# Variants of a minibinder against a hydrogenase maturation protease

The target is a hydrogenase maturation protease from a marine sediment metagenome.

Target sequence: MKNPKDIKTVVLGVGNILLGDEGIGVHTIKKLQEENLPSNVLVIDGSTAGFRLFPVFETYRNCKFIIIDAIRIPVAISGKTNGNISDNKDKKNTSHKGDLYLIPLGDFYNLADSKYPGGDFISFHQTALIDVLNLFYLTCRTKIDGYLIGVNIYKNDDTDNNLTLSMKLSSKIERKIPKIIGIIKKYITP

Starting minibinder: LKEAFDKAVKQIKEATEKYVGQNKIKKAFEVVYQIIDDFVADNLDDKVDKAQGRIMLQSIFNEILMLAALKQMEKLEREERGEN

Computed backbone of the complex, before any changes:
């Protein structure tokens, strides 16, 4: 059993595995758990977030958090959204399903009660995450340090917006897992 | 305040089970988030109380949603097979 004082990085997957691509965060950390990780790294299934994250934040408040979750960034505004770290050099600067965003958690504290700058791009789970981060700060006076790795699941012509019952990721989103793990590993060095 | 909270929880459960059972997951989110917004606006004043109330009801919704989704997925899988 690892002593909490020996943990430096917490990797937290957030999402709903019953709603298709909304489960990308949880699917990613399940794959990450199959790898050999440094002893100072803790990998946690955060499920759909909420109050169950409070004990995690309290216990590991001094650690760096790497959080993986689905986000929604429409193509029409993708070039205006900071943090896109996708490898594709699509010269239109348009966001595509599967694009990856690296967003400092500190950015969410400047948006009291609010969504990521640029509108309603963030998934329902991420909205709850933002609320939990802010409530933890208000009650425990601690800002959680780290990054969100956001996986864009938005489809322009999808009226259901990927809210269908399925335990399966779309092929496009599933294929991103190795890249996401590569990004995570940059932040979990000894 | 407790009576209003219990009413909101009951409304969330009823809406979630109804719309998830109809495969209208987006509608479930829309209706439930409106219930939560109304509860917070009508019953809580300061910023911390509003945040606590919202997160508590969202957490309850998520638990209800997971159970309803599991039941609905089992139903849909059974219907897809058709003959077991």
């Amino acid at each position: 059993m690892k002593n909490p004082k020996d943990i430096k990085t917490v990797v937290l997957g957030v999402g709903n595995i019953l709603l298709g691509d909304e489960g990308i965060g949880v699917h990613t950390i399940k794959k990450l758990q199959e790898e050999n990780l440094p002893s100072n790294v803790l990998v946690i299934d955060g499920s759909t977030a909420g109050f169950r994250l409070f004990p995690v934040f309290e216990t590991y408040r001094n650690c760096k958090f790497i959080i993986i979750d689905a986000i929604r960034i429409p193509v029409a505004i993708s070039g205006k959204t900071n943090g896109n770290i996708s490898d594709n050099k699509d010269k239109k600067n348009t966001s595509h399903k599967g694009d990856l965003y690296l967003i400092p958690l500190g950015d969410f504290y400047n948006l009291a009660d609010s969504k990521y700058p640029g509108g309603d791009f963030i998934s329902f789970h991420q909205t709850a995450l933002i609320d939990v981060l802010n409530l933890f700060y208000l009650t425990c006076r601690t800002k959680i340090d780290g990054y969100l790795i956001g996986v864009n699941i938005y489809k322009n012509d999808d009226t259901d917006n990927n809210l269908t019952l399925s335990m399966k990721l779309s092929s496009k989103i599933e294929r991103k897992i190795p890249k996401i793990i590569g990004i995570i590993k940059k932040y979990i060095t000894p | 305040l407790k009576e209003a909270f219990d009413k909101a929880v009951k409304q969330i459960k009823e809406a979630t089970e109804k719309y998830v059972g109809q495969n209208k997951i987006k509608k479930a989110f829309e209706v439930v988030y409106q219930i939560i917004d109304d509860f917070v606006a009508d019953n809580l004043d300061d910023k911390v109380d509003k945040a606590q109330g919202r997160i508590m009801l969202q957490s309850i919704f998520n638990e209800i949603l997971m159970l309803a989704a599991l039941k609905q997925m089992e139903k849909l899988e059974r219907e897809e097979r058709g003959e077991n």

All structures and binding changes described here come from a computational model that evaluates predicted interfaces, and none is measured.

## Contacts along the second and third binder helices

The first variant is Tyr33Gln/Glu63Asp. In the binder's second helix, Tyr33 rests against target Phe124, while Glu63 in the third only grazes target Arg52. Predicted binding is essentially unchanged, and the starting design remains the incumbent. Gln33 scarcely reaches Phe124 and Asp63 has no stable partner, suggesting that neither original contact contributes much.

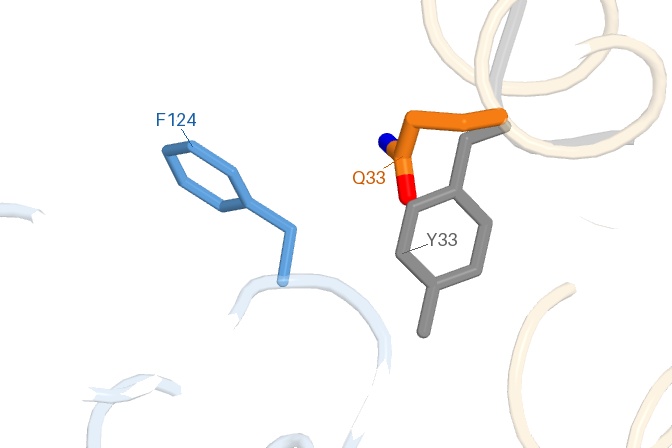
Tyr33Gln beside target Phe124, with the old side chain in gray, the new one in orange and the target in blue. The close-ups each come from a single predicted structure, whose polar contacts are dashed; some don't hold up in repeat predictions, and the text doesn't count them.

Leu65Phe replaces a third-helix leucine that just brushes target Asn16. The mutation is predicted to improve binding and is carried forward. Phe65 lies against target Leu19, and its larger hydrophobic surface apparently outweighs the contacts lost between binder Ile25 and Leu19, and between binder Ala69 and Met73 and target Leu18.

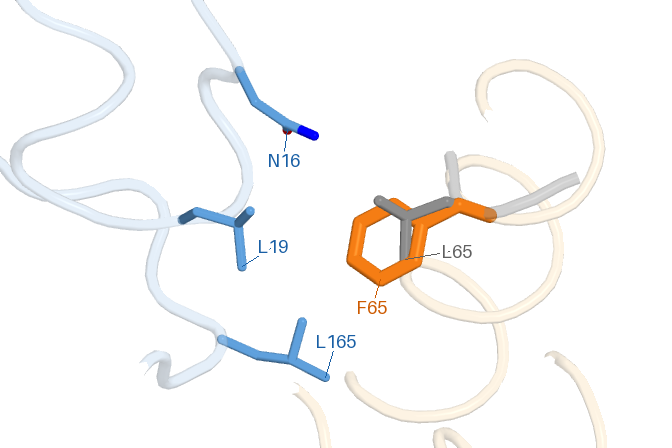
Leu65Phe with target Asn16, Leu19 and Leu165.

Earlier in the same helix, Ala51Trp/Gln58Tyr alters an alanine touching target Leu135 and a glutamine in marginal contact with target Thr127, Ala128 and Asp131. The variant performs on a par with the incumbent in silico and is set aside. Trp51 spans target Asp131, Asn134 and Leu135, and Tyr58 meets Ala128, so added contact alone need not bring a gain.

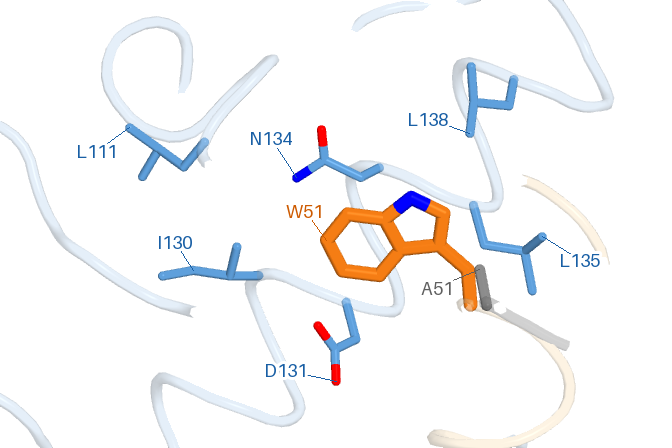
Ala51Trp with target Asp131, Asn134, Leu135 and Leu138.

In Gln52Arg/Met56Ile, the original glutamine leans on target Leu135 and the methionine has no steady partner. Predicted affinity holds level, leaving the incumbent in place. Arg52 keeps the Leu135 contact and Ile56 remains unengaged, although binder Met73 regains target Leu18.

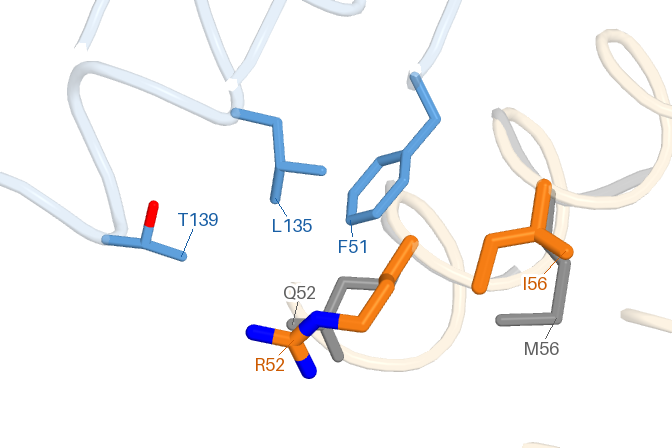
Gln52Arg/Met56Ile near target Phe51, Leu135 and Thr139.

Ala51Leu/Gln52Met changes two neighbors that both contact target Leu135. This variant is expected to be a stronger binder and becomes the incumbent. Leu51 covers target Asp131, Asn134 and Leu135, and Met52 bridges target Phe51 and Leu135, while binder Ser59 loses its hydrogen bond to the Phe51 backbone. Nonpolar side chains plausibly suit this largely hydrophobic patch, but neither mutation can be credited separately.

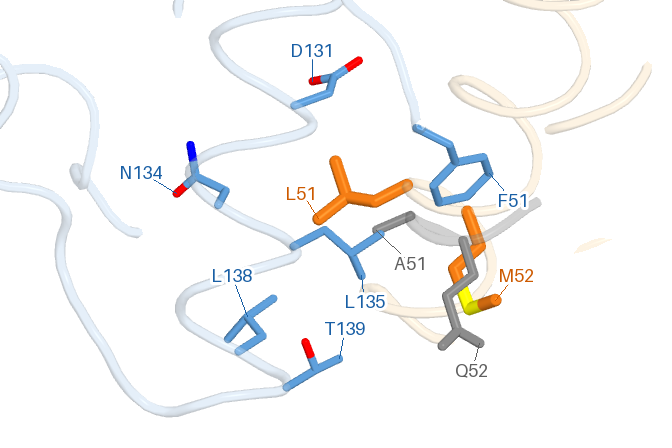
Ala51Leu/Gln52Met with target Phe51, Asp131, Asn134 and Leu135.

## The target's Leu18 loop and surrounding surfaces

Phe65Tyr adds a hydroxyl to the ring that sits against target Leu19. Predicted binding is about the same, so phenylalanine stays. Tyr65 contacts target Asn16, Leu18 and Leu19 and hydrogen-bonds to the Leu18 backbone. That bond may only repay the cost of removing water from the hydroxyl.

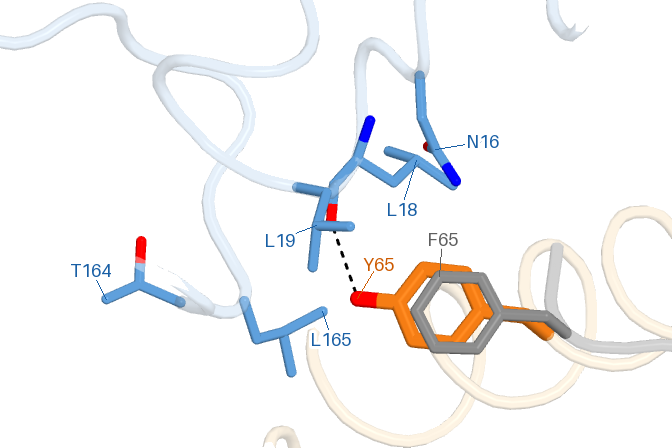
Phe65Tyr with target Asn16, Leu18 and Leu19.

Leu51Asp/Phe65Tyr repeats that mutation and also replaces the leucine lying across target Asp131, Asn134 and Leu135. Predicted affinity decreases sharply. Asp51 hardly reaches the target, binder Met52 loses Leu135, and the salt bridge from binder Arg54 to Asp131 disappears. Because Tyr65 alone is neutral, the aspartate is the likely cause, perhaps through repulsion from Asp131.

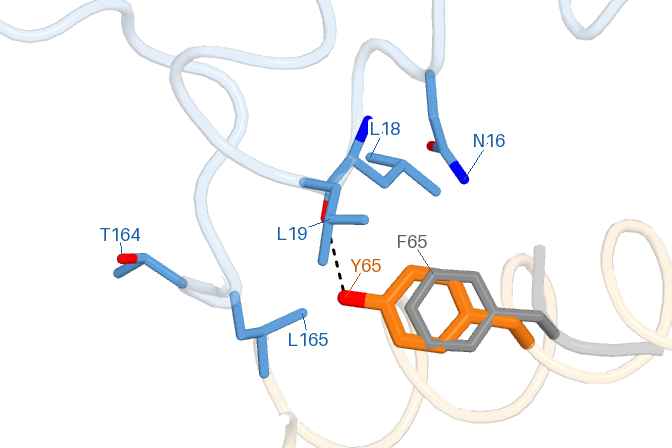
The Phe65Tyr mutation of this pair, near target Asn16, Leu18 and Leu19.

Ala69Val enlarges a small third-helix residue that touches target Leu165. This single mutation is predicted to impair binding severely. Val69 reaches both target Leu18 and Leu165, but binder Lys26 and Met73 lose target Leu163 and Met167, respectively. A branched side chain probably crowds this site and displaces the adjoining target loop.

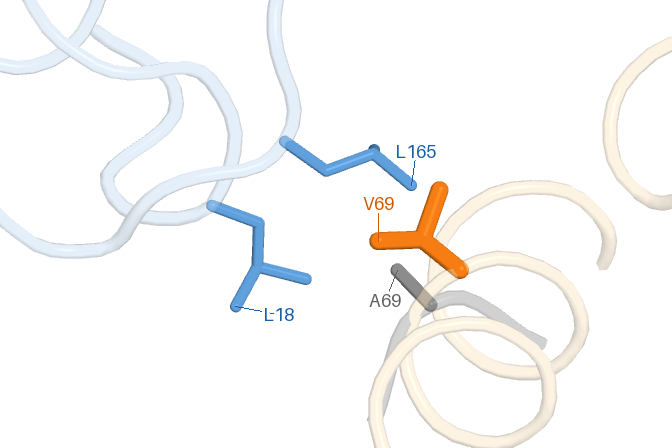
Ala69Val with target Leu18 and Leu165.

Tyr33Leu/Phe65Thr removes the rings that contact target Phe124 and Leu19, respectively. The variant underperforms in silico. Leu33 still meets Phe124, whereas Thr65 has no stable contact, and binder Lys26 and Ala69 disengage from target Leu163 and Leu165. Loss of the ring at position 65 is the likelier cause, even though binder Ile25 returns to Leu19.

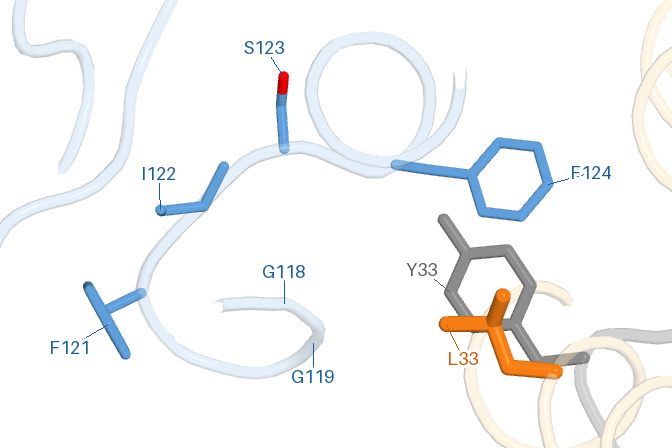
Tyr33Leu near target Phe121, Ile122, Ser123 and Phe124.

## The binding face of the third helix

Met52Val/Leu70Tyr alters the methionine between target Phe51 and Leu135 and a leucine resting on target Leu18. There is no appreciable change in predicted binding, and the incumbent is retained. Both replacements keep the same partners, suggesting some tolerance of side-chain size at these positions.

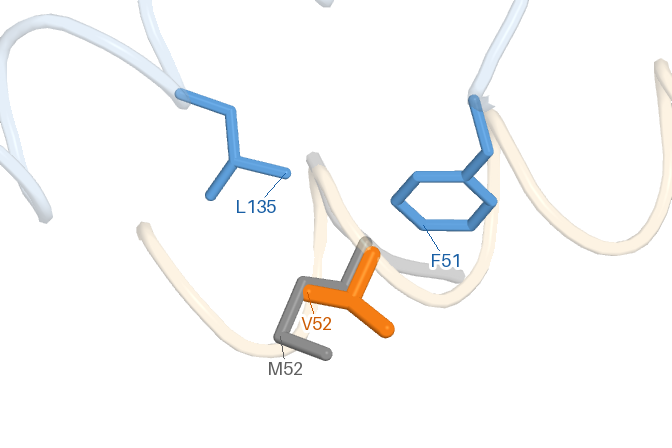
Met52Val with target Phe51 and Leu135.

Leu51Ala/Ile55Val shortens two side chains: Leu51 covers target Asp131, Asn134 and Leu135, and Ile55 nestles among target Gly50, Phe51, Asp131, Val132 and Leu135. The variant roughly matches the incumbent in silico and is not adopted. Ala51 makes little contact, but Val55 keeps every partner except Gly50. New hydrogen bonds from binder Gln58 to Asp131 and binder Ser59 to the Phe51 backbone may offset the lost packing and the loss of the binder's Arg54 salt bridge. Leucine thus appears dispensable at position 51, at least alongside Val55.

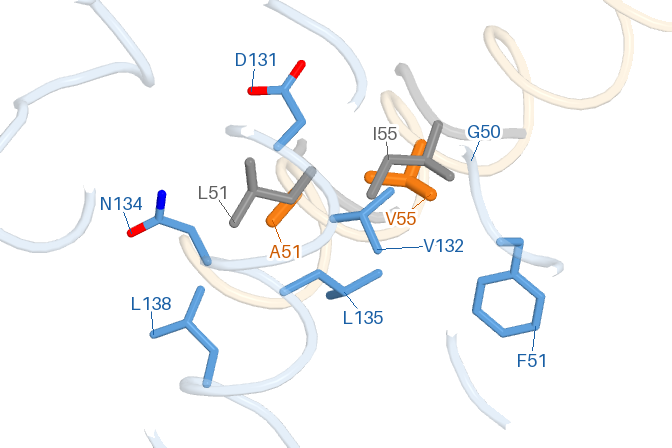
Leu51Ala/Ile55Val with target Gly50, Phe51, Asp131, Val132 and Leu135.

In Asn62Gln/Met66Ile, the original asparagine hydrogen-bonds to target Thr48 and the methionine touches target Leu18. Predicted affinity is much the same, and neither mutation is kept. Gln62 contacts Thr48 without the hydrogen bond, and Ile66 retains Leu18, so that bond seems to matter little.

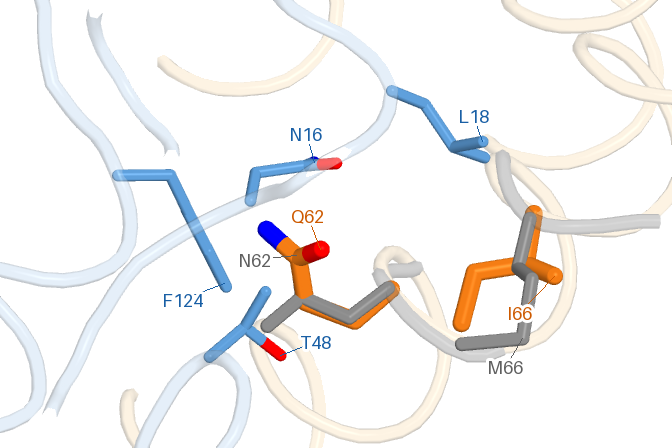
Asn62Gln/Met66Ile near target Asn16, Leu18, Thr48 and Phe124.

Val48Ile/Ser59Asp changes a valine against target Leu138 and a serine that only skims target Gly50 and Phe51. Predicted binding is stronger, and both mutations enter the incumbent. Ile48 extends to target Thr139 while keeping Leu138, and Asp59 hydrogen-bonds to the Phe51 backbone. The gain could reflect fuller packing, a carboxylate well suited to accepting a backbone hydrogen bond, or both.

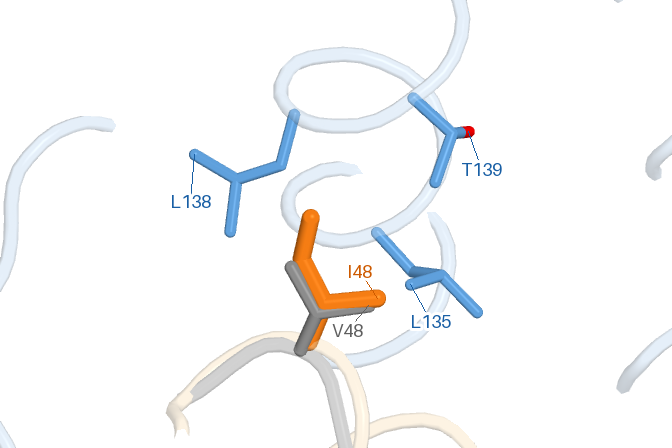
Val48Ile with target Leu135, Leu138 and Thr139.

## The flanking second helix

Lys26Glu/Tyr33Ser reverses a charge lying against target Leu163 and removes the ring on target Phe124. The variant is expected to bind about as well as the incumbent, which stays. Glu26 hydrogen-bonds to the Leu163 backbone, while Ser33 has no lasting contact. Binder Gln58 and Phe61 now meet Phe124 and may substitute for the tyrosine.

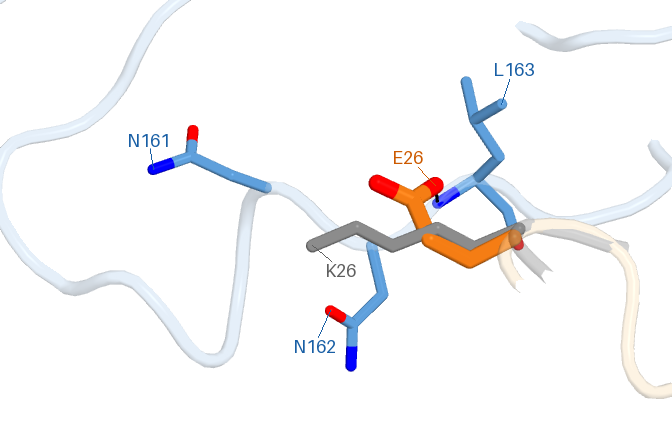
Lys26Glu beside target Asn161, Asn162 and Leu163.

## The hydrophobic center and its edges

Ile55Asn/Phe65Gln puts amides in place of the isoleucine set among target Gly50, Phe51, Asp131, Val132 and Leu135 and the ring on target Leu19. Predicted binding is far weaker. Asn55 retains only Phe51, gaining a hydrogen bond to its backbone, and Gln65 merely grazes target Asn16 and Leu19. Polar groups probably cannot replace the hydrophobic packing, although each mutation's share is unresolved.

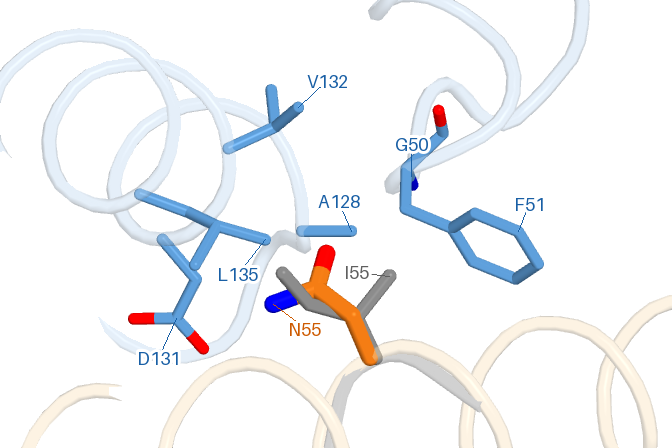
Ile55Asn with target Gly50, Phe51, Asp131, Val132 and Leu135.

Leu51Phe/Ala69Tyr introduces rings where leucine contacts target Asp131, Asn134 and Leu135 and alanine contacts target Leu165. The variant underperforms by a wide margin in silico. The new phenylalanine adds target Leu138 and Tyr69 adds target Leu18, but binder Leu70 loses Leu18, and binder Gln72 and Met73 lose Leu165. Together with Ala69Val, this points to crowding at position 69.

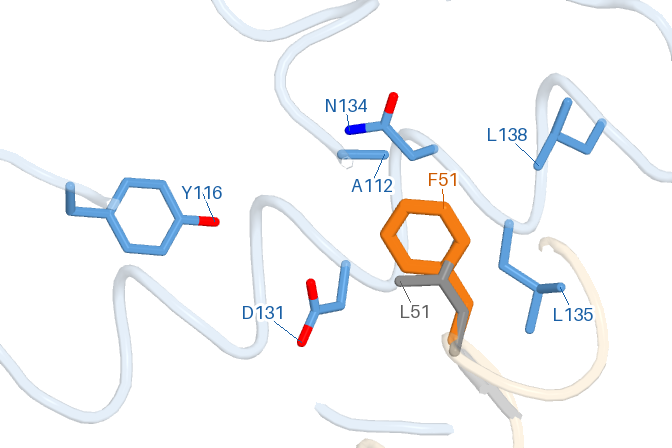
Leu51Phe with target Asp131, Asn134, Leu135 and Leu138.

Ile48Pro/Asp59Ala replaces the isoleucine on target Leu138 and Thr139 and the aspartate bonded to the backbone of target Phe51. The pair is predicted to impair binding. Pro48 keeps only Leu138, Ala59 has no steady partner, and binder Met56 loses Phe51. These losses may explain the decline, and proline could also disturb the helix.

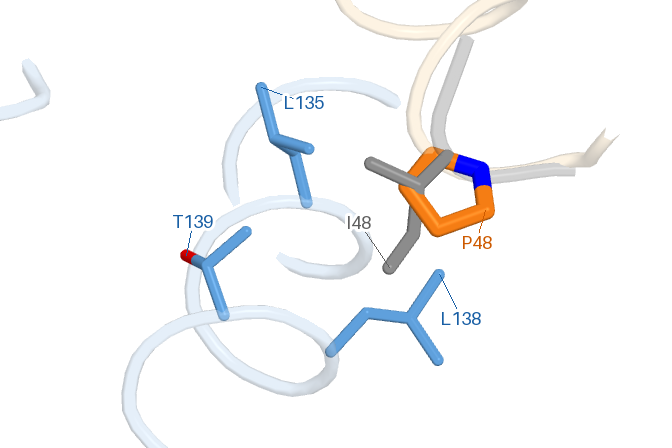
Ile48Pro with target Leu135, Leu138 and Thr139.

Asn23Trp/Leu51His alters a binder loop residue that scarcely reaches target Leu165, along with the leucine over target Asp131, Asn134 and Leu135. The result is expected to be a weaker binder. Trp23 settles against Leu165 and His51 hydrogen-bonds to Asp131, but binder Met52, Leu70 and Gln72 lose target Leu135, Leu18 and Leu165, respectively. Either mutation may gain its contacts at the expense of neighboring packing.

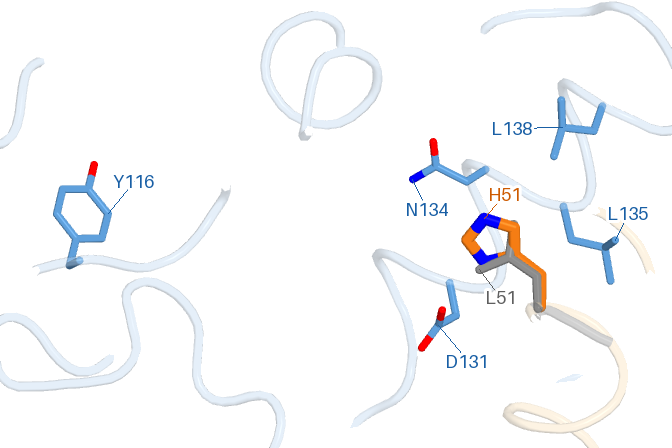
Leu51His near target Tyr116, Asp131, Asn134 and Leu135.

## What the target wants from a binder

The best design overall carries Val48Ile/Ala51Leu/Gln52Met/Ser59Asp/Leu65Phe, and its predicted binding is far stronger than that of the start, with a confidently modeled interface.

Final minibinder: LKEAFDKAVKQIKEATEKYVGQNKIKKAFEVVYQIIDDFVADNLDDKIDKLMGRIMLQDIFNEIFMLAALKQMEKLEREERGEN

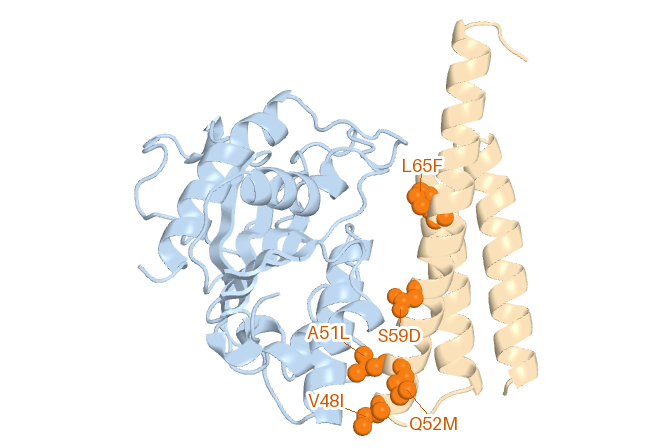
The whole final complex, with the target in pale blue, the binder in pale orange and the side chains that differ from the start as orange spheres.

The predictions favor a third binder helix that joins two hydrophobic patches. At one, binder Ile48, Leu51, Met52 and Ile55 cover the surface around target Phe51, Leu135 and Leu138. Nonpolar side chains suit these positions, with some latitude in size. At the other, an aromatic ring at binder position 65 covers target Leu19, while a small alanine at 69 fits against target Leu165. Between the patches, the favored design has binder Asp59 bonded to the target backbone. Binder positions 26, 33, 62, 66 and 70 appear more permissive.

The predictions argue against bulk at position 69, negative charge at 51 and, less directly, nonaromatic polar residues at 55 or 65 and proline at 48 combined with loss of Asp59. They favor new contacts mainly where the surrounding hydrophobic packing largely survives.